The site on this target is an awkward mix. Much of it is greasy, lined with leucine, isoleucine, methionine and phenylalanine, which favor nonpolar partners. Running through it are loops and strand edges whose backbone groups can hydrogen-bond, and charged residues of both signs sit around them. A binder has to cover the grease without leaving those polar groups unsatisfied.

The target is a KaiB domain-containing protein from Rhodospirillales, and the sequence shown may be one domain of it. The binder is an 88-residue minibinder. Everything below, structures and effects alike, comes from a structural model: likely, but never tested in a laboratory.

Target sequence: MLGRGRHRSLSPYGHIKLALFVDGGLLSTFVLKQVDDLKEEFDIQDDQLTTYNVRDDIEVAMEYNIIACPTLVRLDVRPPRFLIGELRNRAMVLAFLNINAADGKQG

Starting binder: SKKEELKELRKEVLDLNKEIHELRIKKGLPPFQPPPDFMHELEDMSEERQIKALKILIRMLREVVENPGEEPPDDEFWAELRRRVREQ

In silico complex, binder last:
């Protein structure tokens, strides 16, 4: 079981690249914690997710047309896919993570 | 410049959305979710068109902030934005 979370080809989510855009508000702070839980549950590594504060990184937010925070972005698909707001709705989170470039099943 | 104006307009949109989110948290309501199609439509617009679209969006967001309890359902808000943007 040597570093199971570090073998991305064995994880169904090892190919996912994420950006999280936050703004320092209460909802963004809440989502930062939810994202930590999500990374643990789905074995998403630190190098798969970058967090941007839009007050510090407006040019990155412009690049991805971010107009609301918090926003989680799937960068590994074209066009990028977005999940806006808090991550309480598990069905929406699962659908977002299961957007599959190879199969298209959302679940 | 157009790029600097776009930067300022996007900051304003983000600030207004943050304010709306804080109001919605107090009411237990979800935040706005921009339709993916609109996000891609913005990307395809010239800088001049983006400036005009963002100014319309800012005006509509300010109406939400300033008129609590009178806001349209979210899907109607985004549909109306698209309509106004197309009419420019």
């Amino acid at each position: 079981m040597l570093g199971r979370g570090r073998h991305r080809s064995l994880s169904p989510y090892g190919h996912i690249k994420l950006a999280l855009f936050v703004d320092g508000g209460l909802l963004s702070t809440f989502v930062l914690k939810q994202v930590d839980d999500l990374k643990e549950e789905f074995d998403i590594q630190d190098d798969q997710l970058t967090t941007y504060n839009v007050r510090d990184d407006i040019e990155v937010a412009m690049e991805y047309n971010i107009i609301a925070c918090p926003t989680l972005v799937r960068l590994d698909v074209r066009p990028p896919r977005f999940l806006i707001g808090e991550l309480r709705n598990r069905a929406m989170v699962l659908a977002f993570l299961n957007i599959n470039a190879a199969d298209g099943k959302q679940g | 410049s157009k790029k600097e104006e776009l930067k300022e307009l996007r900051k304003e949109v983000l600030d207004l959305n943050k304010e709306i989110h804080e109001l919605r948290i107090k009411k237990g309501l979800p935040p706005f979710q921009p339709p993916p199609d609109f996000m891609h439509e913005l990307e395809d617009m010239s800088e001049e068109r983006q400036i005009k679209a963002l100014k319309i969006l800012i005006r509509m967001l300010r109406e939400v902030v300033e008129n609590p309890g009178e806001e349209p359902p979210d899907d109607e808000f985004w549909a109306e934005l698209r309509r106004r943007v197309r009419e420019q």

In the starting model, the binder's first helix lies along the target's Ile58, Met62, Ile66 and Ile67 and reaches Leu27. A loop then crosses Ile84, and a second helix covers Ile67 and Phe82. Each mutant below was compared with the working design, meaning the best so far.

## Asn17 to Glu

Asn17 sits in the binder's first helix. Its side chain hydrogen-bonded to the backbone of the target's Ile67 and packed against Ala68. Replacing it with glutamate was predicted to impair binding, so the working design kept Asn17. Glu17 still rested on Ala68, but the hydrogen bond was gone. The longer, charged side chain was probably a poor stand-in for the compact amide.

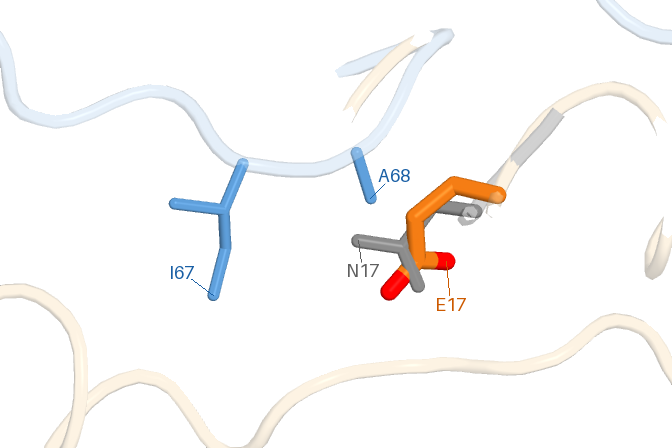
Binder substitution Asn17 to Glu beside the target's Ile67 and Ala68, with the old side chain in gray, the new one in orange and the target's residues in blue. Here and below, any dashes link polar atoms that lie close in one sampled model; the description keeps to bonds found in a majority of the models.

## His21 to Leu, with Phe38 to Leu

In the first helix, His21 packed on the target's Leu27 and hydrogen-bonded to the backbone of Cys69. Phe38, in the second helix, packed on Ile67. With both changed to leucine, binding was predicted to improve, and the pair entered the working design. The new leucines kept the packing on Leu27 and Ile67. The bond to Cys69 disappeared, while the binder's His40 gained one to the backbone of Pro80, which may have offset the loss. The two substitutions cannot be judged separately.

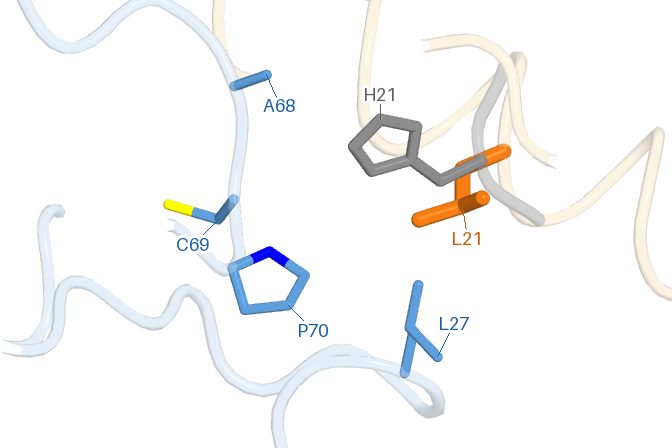
Binder substitution His21 to Leu near the target's Leu27, Ala68, Cys69 and Pro70.

## Asn17 to Ile, with Gln33 to Arg

Asn17 was still hydrogen-bonded to the backbone of Ile67, and Gln33, in the binder's loop, packed on the target's Ile84. This double mutant was predicted to impair binding strongly, and the working design stayed as it was. Ile17 packed on Ile67 and Ala68, and Arg33 hydrogen-bonded to the backbone of Ile84. Isoleucine's side chain cannot hydrogen-bond, so the lost polar contact at position 17 is a plausible cause, though Arg33 may share the blame.

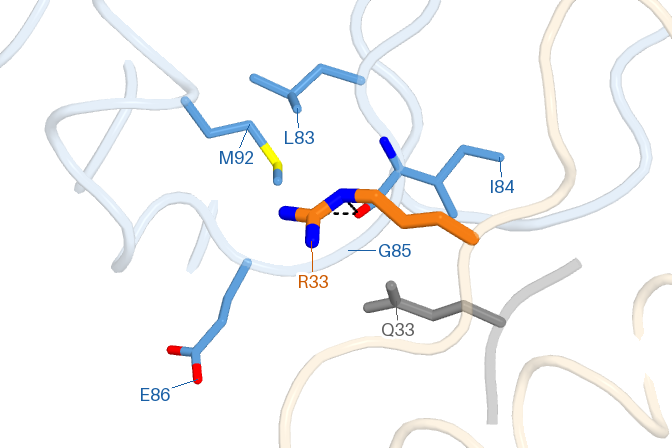
Binder substitution Gln33 to Arg near the target's Leu83, Ile84, Gly85, Glu86 and Met92.

## Asn17 to Ile, with Met39 to Ile

The same change at position 17 came with a new partner. Met39, in the second helix, packed on the target's Asn65, Phe82 and Ile84. Again the prediction was strongly impaired binding, and neither substitution was carried forward. The model could not place either new side chain reliably against the target, so the contacts offer no explanation, and the two effects remain tangled.

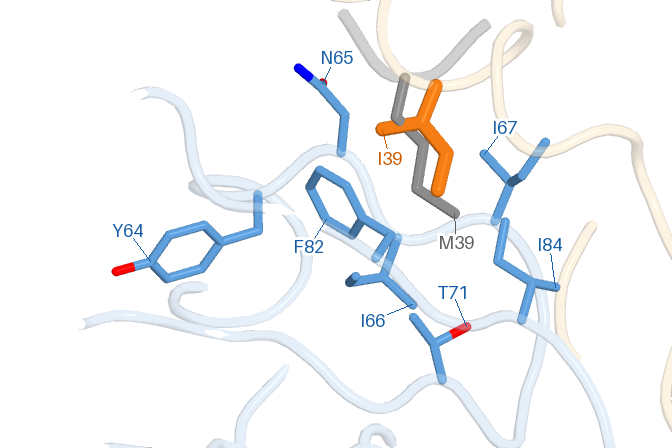
Binder substitution Met39 to Ile near the target's Tyr64, Asn65, Ile66, Ile67, Thr71, Phe82 and Ile84.

## Met39 to Val

Here position 39 changed alone, again from a methionine resting on Asn65, Phe82 and Ile84. Valine was predicted to impair binding strongly, and Met39 stayed. Val39 made only a marginal contact with Asn65, and the neighboring Leu38 lost its packing on Ile67. Valine is shorter than methionine and probably could not fill the same space.

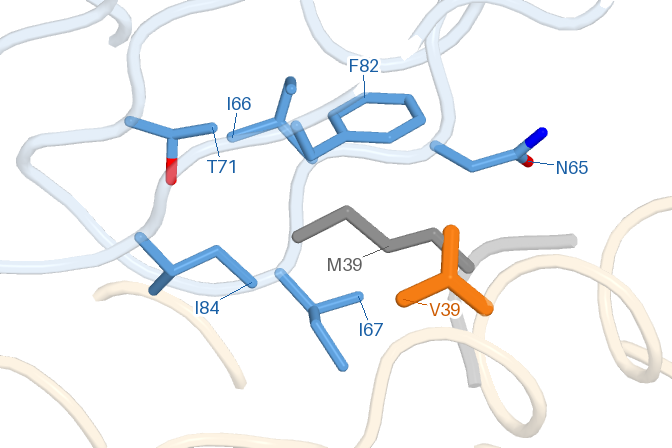
Binder substitution Met39 to Val near the target's Asn65, Ile66, Ile67, Thr71, Phe82 and Ile84.

## Asp15 to Glu, with Leu21 to Asn

Asp15, in the first helix, had no steady contact with the target, while Leu21 packed on Leu27. Binding was predicted to improve with this pair, which joined the working design. Glu15 came just within reach of the target's Arg55, and Asn21 lightly touched Leu27 and Cys69. Nearby, the binder's Asn17 moved its hydrogen bond from the backbone of Ile67 to that of Cys69, Lys18 packed on Gly25, and Ile25 packed on Leu26. Glutamate's extra length may have helped its negative charge approach Arg55, but the gain belongs to the pair.

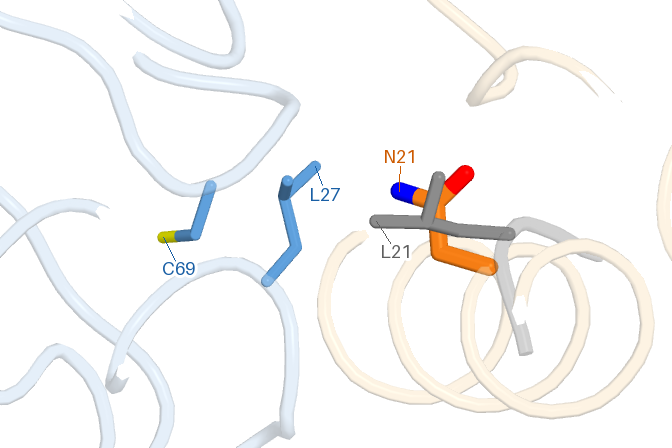
Binder substitution Leu21 to Asn near the target's Leu27 and Cys69.

## Asn17 to Leu, with Leu38 to Trp

Asn17 now packed on Ala68 and hydrogen-bonded to the backbone of Cys69, and Leu38 packed on Ile67. The combination was predicted to impair binding strongly, leaving the working design unchanged. Leu17 still covered Ala68 and Trp38 still covered Ile67, but the hydrogen bond vanished. The binder's Leu14 also lost Ile66, and Met39 lost Asn65, although Glu43 gained packing on Asn65. Leucine's inability to replace the hydrogen bond is one likely factor; the bulk of tryptophan cannot be ruled out.

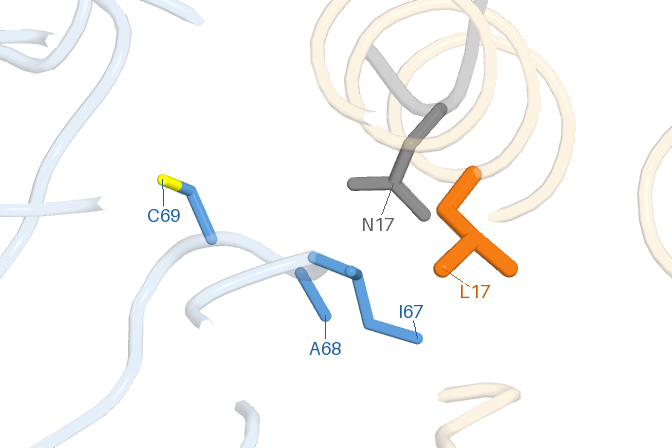
Binder substitution Asn17 to Leu near the target's Ile67, Ala68 and Cys69.

## Lys26 to Glu, with Gln33 to Val

Lys26, late in the first helix, had no steady contact with the target. Gln33 packed on Ile84 and hydrogen-bonded to its backbone. This mutant was predicted to improve binding and became the working design. Glu26 also touched nothing steadily. Val33 gave up the hydrogen bond but kept the packing, and Met39 gained contact with Ile66. A nonpolar side chain may simply suit Ile84 better, though Glu26 could have contributed.

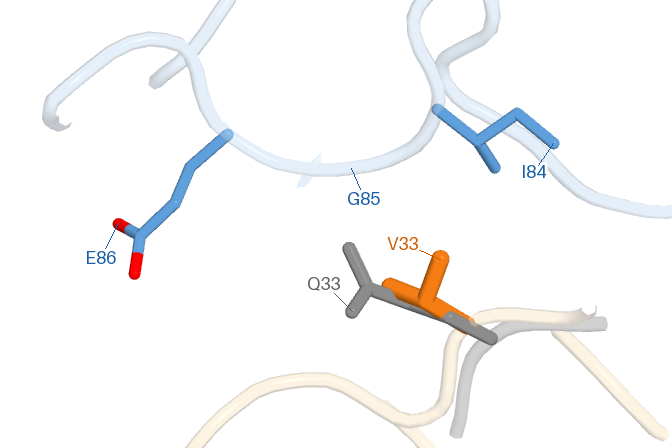
Binder substitution Gln33 to Val near the target's Ile84, Gly85 and Glu86.

## Asn21 to Asp, with Leu38 to Asn and Glu43 to Ile

Asn21 packed on Leu27, Leu38 packed on Ile67, and Glu43, in the second helix, barely met Asn65. Changing all three was predicted to impair binding strongly, so none was kept. Asp21 made only faint contact with Leu27 and Cys69, Asn38 lost the target altogether, and Ile43 packed on Asn65. Elsewhere in the binder, Asn17 lost its bond to Cys69, Glu22 its bond to the backbone of Leu26, and Pro36 its packing on Ile84. Polar Asn38 was probably a poor match for Ile67, but the three effects cannot be untangled.

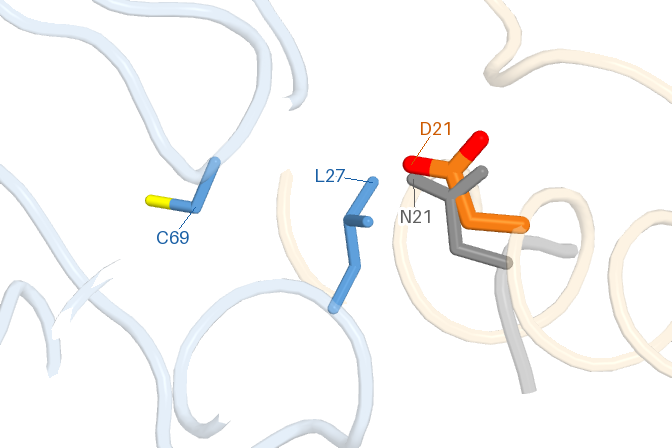
Binder substitution Asn21 to Asp near the target's Leu27 and Cys69.

## Ile25 to Lys, with Val33 to Ala

Ile25, in the first helix, packed on the target's Leu26 and Leu27, and Val33 packed on Ile84. The pair was predicted to impair binding and was not adopted. Lys25 only grazed Leu26, while Ala33 still met Ile84. Asn21 gained a hydrogen bond to the backbone of Cys69, but Pro36 lost Ile84. A charged lysine is an unlikely match for two leucines, which may explain part of the result.

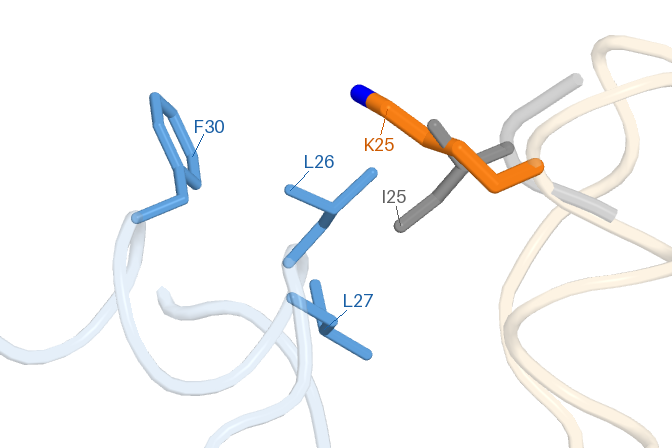
Binder substitution Ile25 to Lys near the target's Leu26, Leu27 and Phe30.

## Glu41 to Pro

Glu41 lies in the second helix and had no steady contact with the target. Proline there was predicted to impair binding, and Glu41 remained. Pro41 touched nothing either, yet its neighbors suffered: Pro36 lost Ile84, Leu38 lost Ile67, and His40 lost its hydrogen bond to Pro80. Proline often disturbs helices, so the harm was probably indirect.

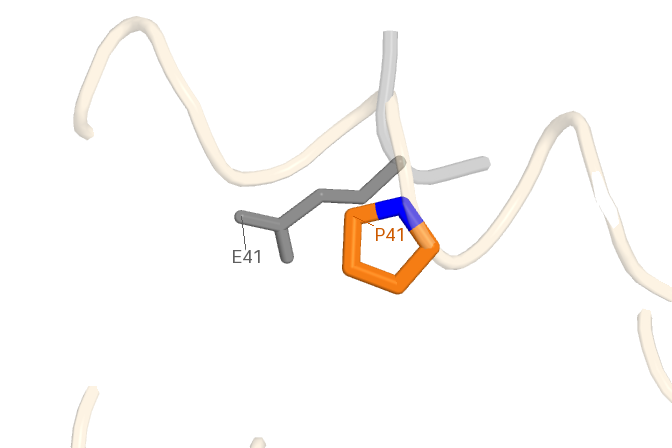
Binder substitution Glu41 to Pro, with no target residue close enough to be drawn.

## His40 to Asn

His40, in the second helix, packed on the target's Pro79, Pro80 and Phe82 and hydrogen-bonded to the backbone of Pro80. Asparagine in its place was predicted to improve binding, and it was carried forward. Asn40 kept the hydrogen bond but lost the packing. Around it, the target's Asn65 gained a hydrogen bond from the binder's backbone at Met39, another from Glu43, and packing from Leu42, while Met39 let go of Ile66. The smaller side chain may have allowed this better arrangement.

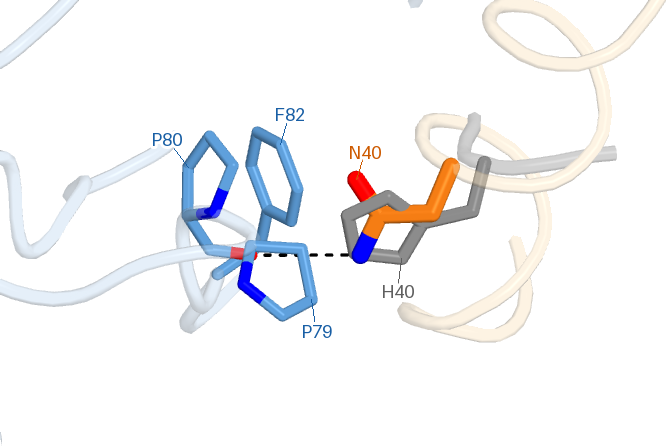
Binder substitution His40 to Asn near the target's Pro79, Pro80 and Phe82.

## Lys18 to Arg, with Met39 to Tyr and Glu43 to Asp

Lys18, in the first helix, packed on the target's Asp23 but sat near the like-charged Arg55. Met39 packed on Asn65, Ile67, Phe82 and Ile84, with its backbone bonded to Asn65, and Glu43 also hydrogen-bonded to Asn65. Together the substitutions were predicted to impair binding, and the working design held. Arg18 touched Asp23 and Gly25, still near Arg55, and Asp43 kept its bond. Tyr39 packed on Ile66, Ile67, Thr71, Phe82 and Ile84 and hydrogen-bonded to Thr71 and to the backbone of Ile67 and Ala68. Those gains make the result hard to explain, though the backbone bond at position 39 and Asn40's bond to Pro80 were both lost.

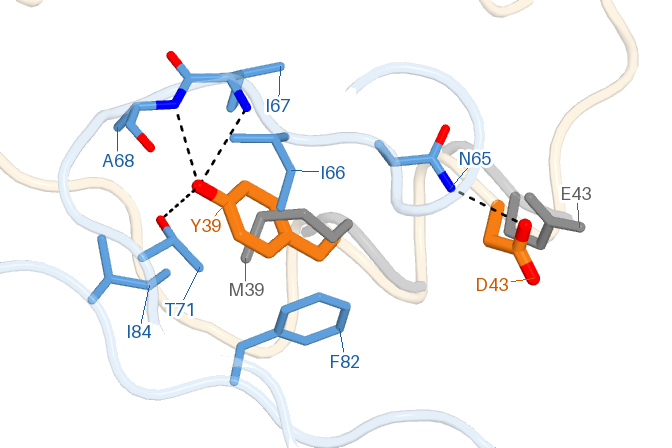
Binder substitutions Met39 to Tyr and Glu43 to Asp near the target's Asn65, Ile66, Ile67, Ala68, Thr71, Phe82 and Ile84.

## Asn40 to Phe

Asn40 hydrogen-bonded to the backbone of Pro80. Phenylalanine was predicted to impair binding, so Asn40 stayed. Phe40 packed on Pro79 and Phe82, and Lys18 gained Gly25, but the contacts that Met39's backbone, Leu42 and Glu43 had made with Asn65 all disappeared. Phenylalanine's side chain cannot hydrogen-bond, and the added aromatic packing apparently did not compensate.

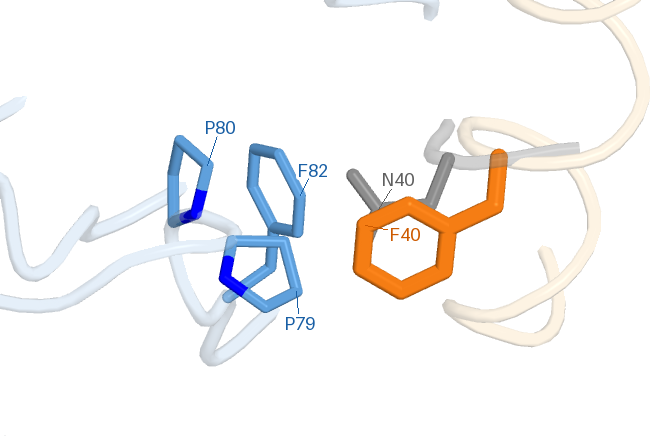
Binder substitution Asn40 to Phe near the target's Pro79, Pro80 and Phe82.

## Lys18 to Tyr, with Asn40 to Ile

Lys18 still packed on Asp23 near Arg55, and Asn40 still held the backbone of Pro80. The double mutant was predicted to impair binding and was set aside. Tyr18 packed on Asp23 and Gly25, whereas Ile40 only brushed Phe82. Glu22 lost its packing on Leu26, and Met39's backbone and Leu42 lost Asn65. Isoleucine could not replace Asn40's hydrogen bond, a likely part of the cost, but Tyr18's share is unknown.

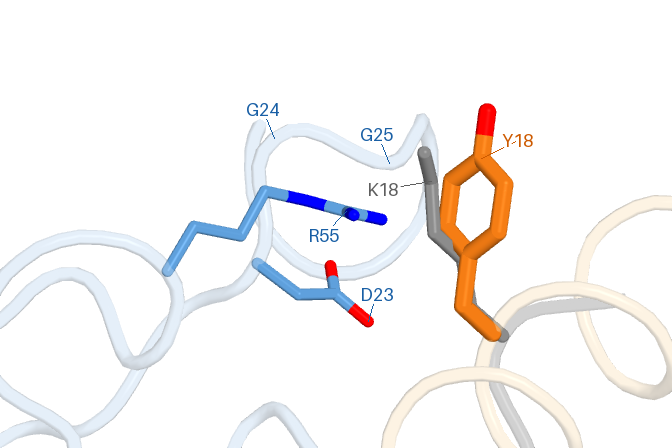
Binder substitution Lys18 to Tyr near the target's Asp23, Gly24, Gly25 and Arg55.

## Ile25 to Leu, with Pro35 to Ala

Ile25 packed on Leu26 and Leu27, and Pro35, in the loop, only skimmed Ile84. These mild-looking changes were predicted to impair binding, and neither was retained. Leu25 and Ala35 made the same contacts as their predecessors; the one recorded loss was Glu22's packing on Leu26. That is too little to explain the outcome with any confidence.

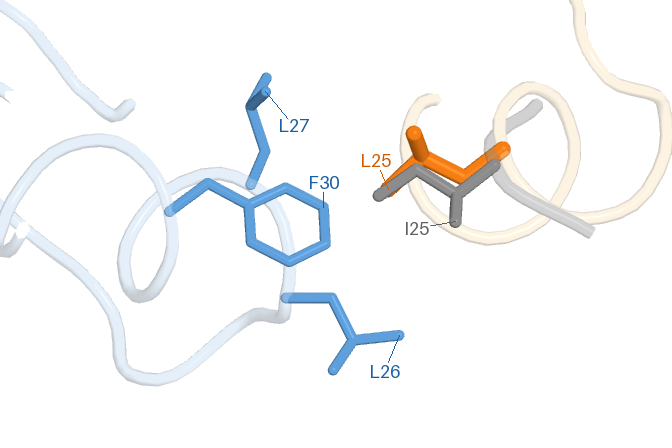
Binder substitution Ile25 to Leu near the target's Leu26, Leu27 and Phe30.

## Arg10 to Phe, with Ile25 to Val and Met39 to Pro

Arg10, in the first helix, packed on Met62 and Asn65 and hydrogen-bonded to Asn65. Ile25 packed on Leu26 and Leu27. Met39 packed on Asn65, Ile67, Phe82 and Ile84, with its backbone bonded to Asn65. This triple mutant was predicted to improve binding and became the working design. Phe10 lost the hydrogen bond but added Ile66 and Ile67 to its packing, Val25 added Phe30, and Glu22 gained Gly25. Pro39 kept the backbone bond and all its packing except Ile67. Phenylalanine's nonpolar surface may have helped, but no single change can claim the gain.

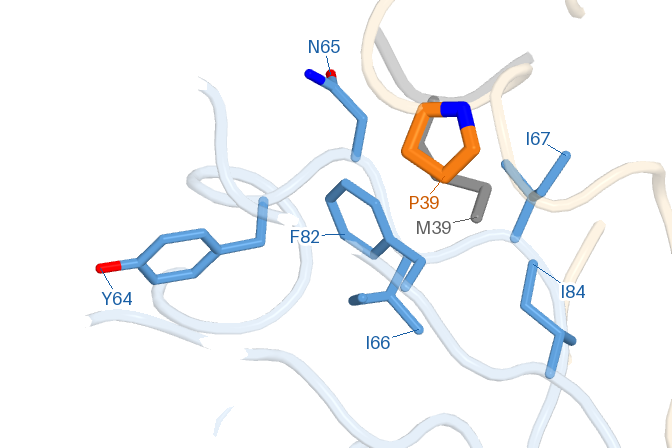
Binder substitution Met39 to Pro near the target's Tyr64, Asn65, Ile66, Ile67, Phe82 and Ile84.

This last mutant is the best design overall, and compared with the starting binder it is predicted to improve binding strongly.

Final binder: SKKEELKELFKEVLELNKEINELRVEKGLPPFVPPPDLPNELEDMSEERQIKALKILIRMLREVVENPGEEPPDDEFWAELRRRVREQ

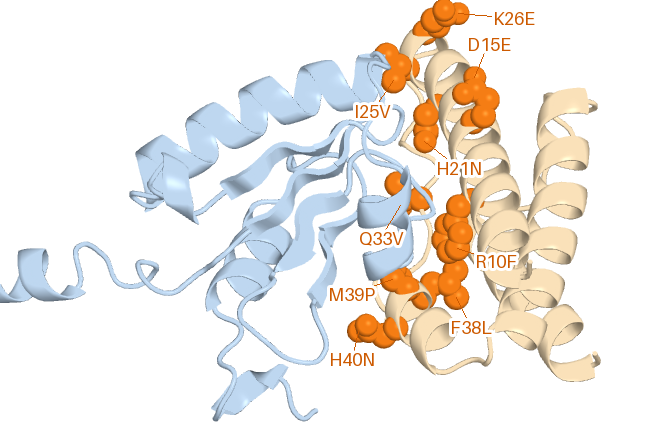
The whole final complex, with the target in pale blue, the binder in pale orange, and side chains that differ from the start as orange spheres.

## What this target wants from a binder

The predictions favor a nonpolar core with a few well-placed polar groups. In the first helix, Phe10, Val13 and Leu14 cover the target's Met62, Ile66 and Ile67, and Val25 covers Leu26, Leu27 and Phe30. Position 25 seems to want a branched nonpolar side chain: lysine and leucine both appeared in weaker mutants, though never alone. Val33 against Ile84 and Leu38 against Ile67 fit the same pattern, with the same caution about combined changes.

Two asparagines deserve protection. Asn17 reaches the backbone of the target's Cys69, and all its replacements, glutamate, isoleucine and leucine, came with weaker predictions; only glutamate was tested alone. Asn40 holds the backbone of Pro80. There, phenylalanine alone was unfavorable, as was isoleucine in a pair.

Charge helps at the edges. Lys7 pairs with Glu59 and Glu15 with Arg55, while Glu43 hydrogen-bonds to Asn65. Lys18 meets Asp23 but sits close to Arg55, so it is a compromise.

Position 39 resists a simple rule. Valine alone was strongly unfavorable, and isoleucine and tyrosine appeared in weaker combinations, yet proline arrived in the best one. That does not make proline safe throughout the second helix: at position 41, it was predicted to impair binding by itself. The broad advice is to avoid trading a hydrogen bond to the target's backbone for grease alone, and to avoid placing charge against the leucines.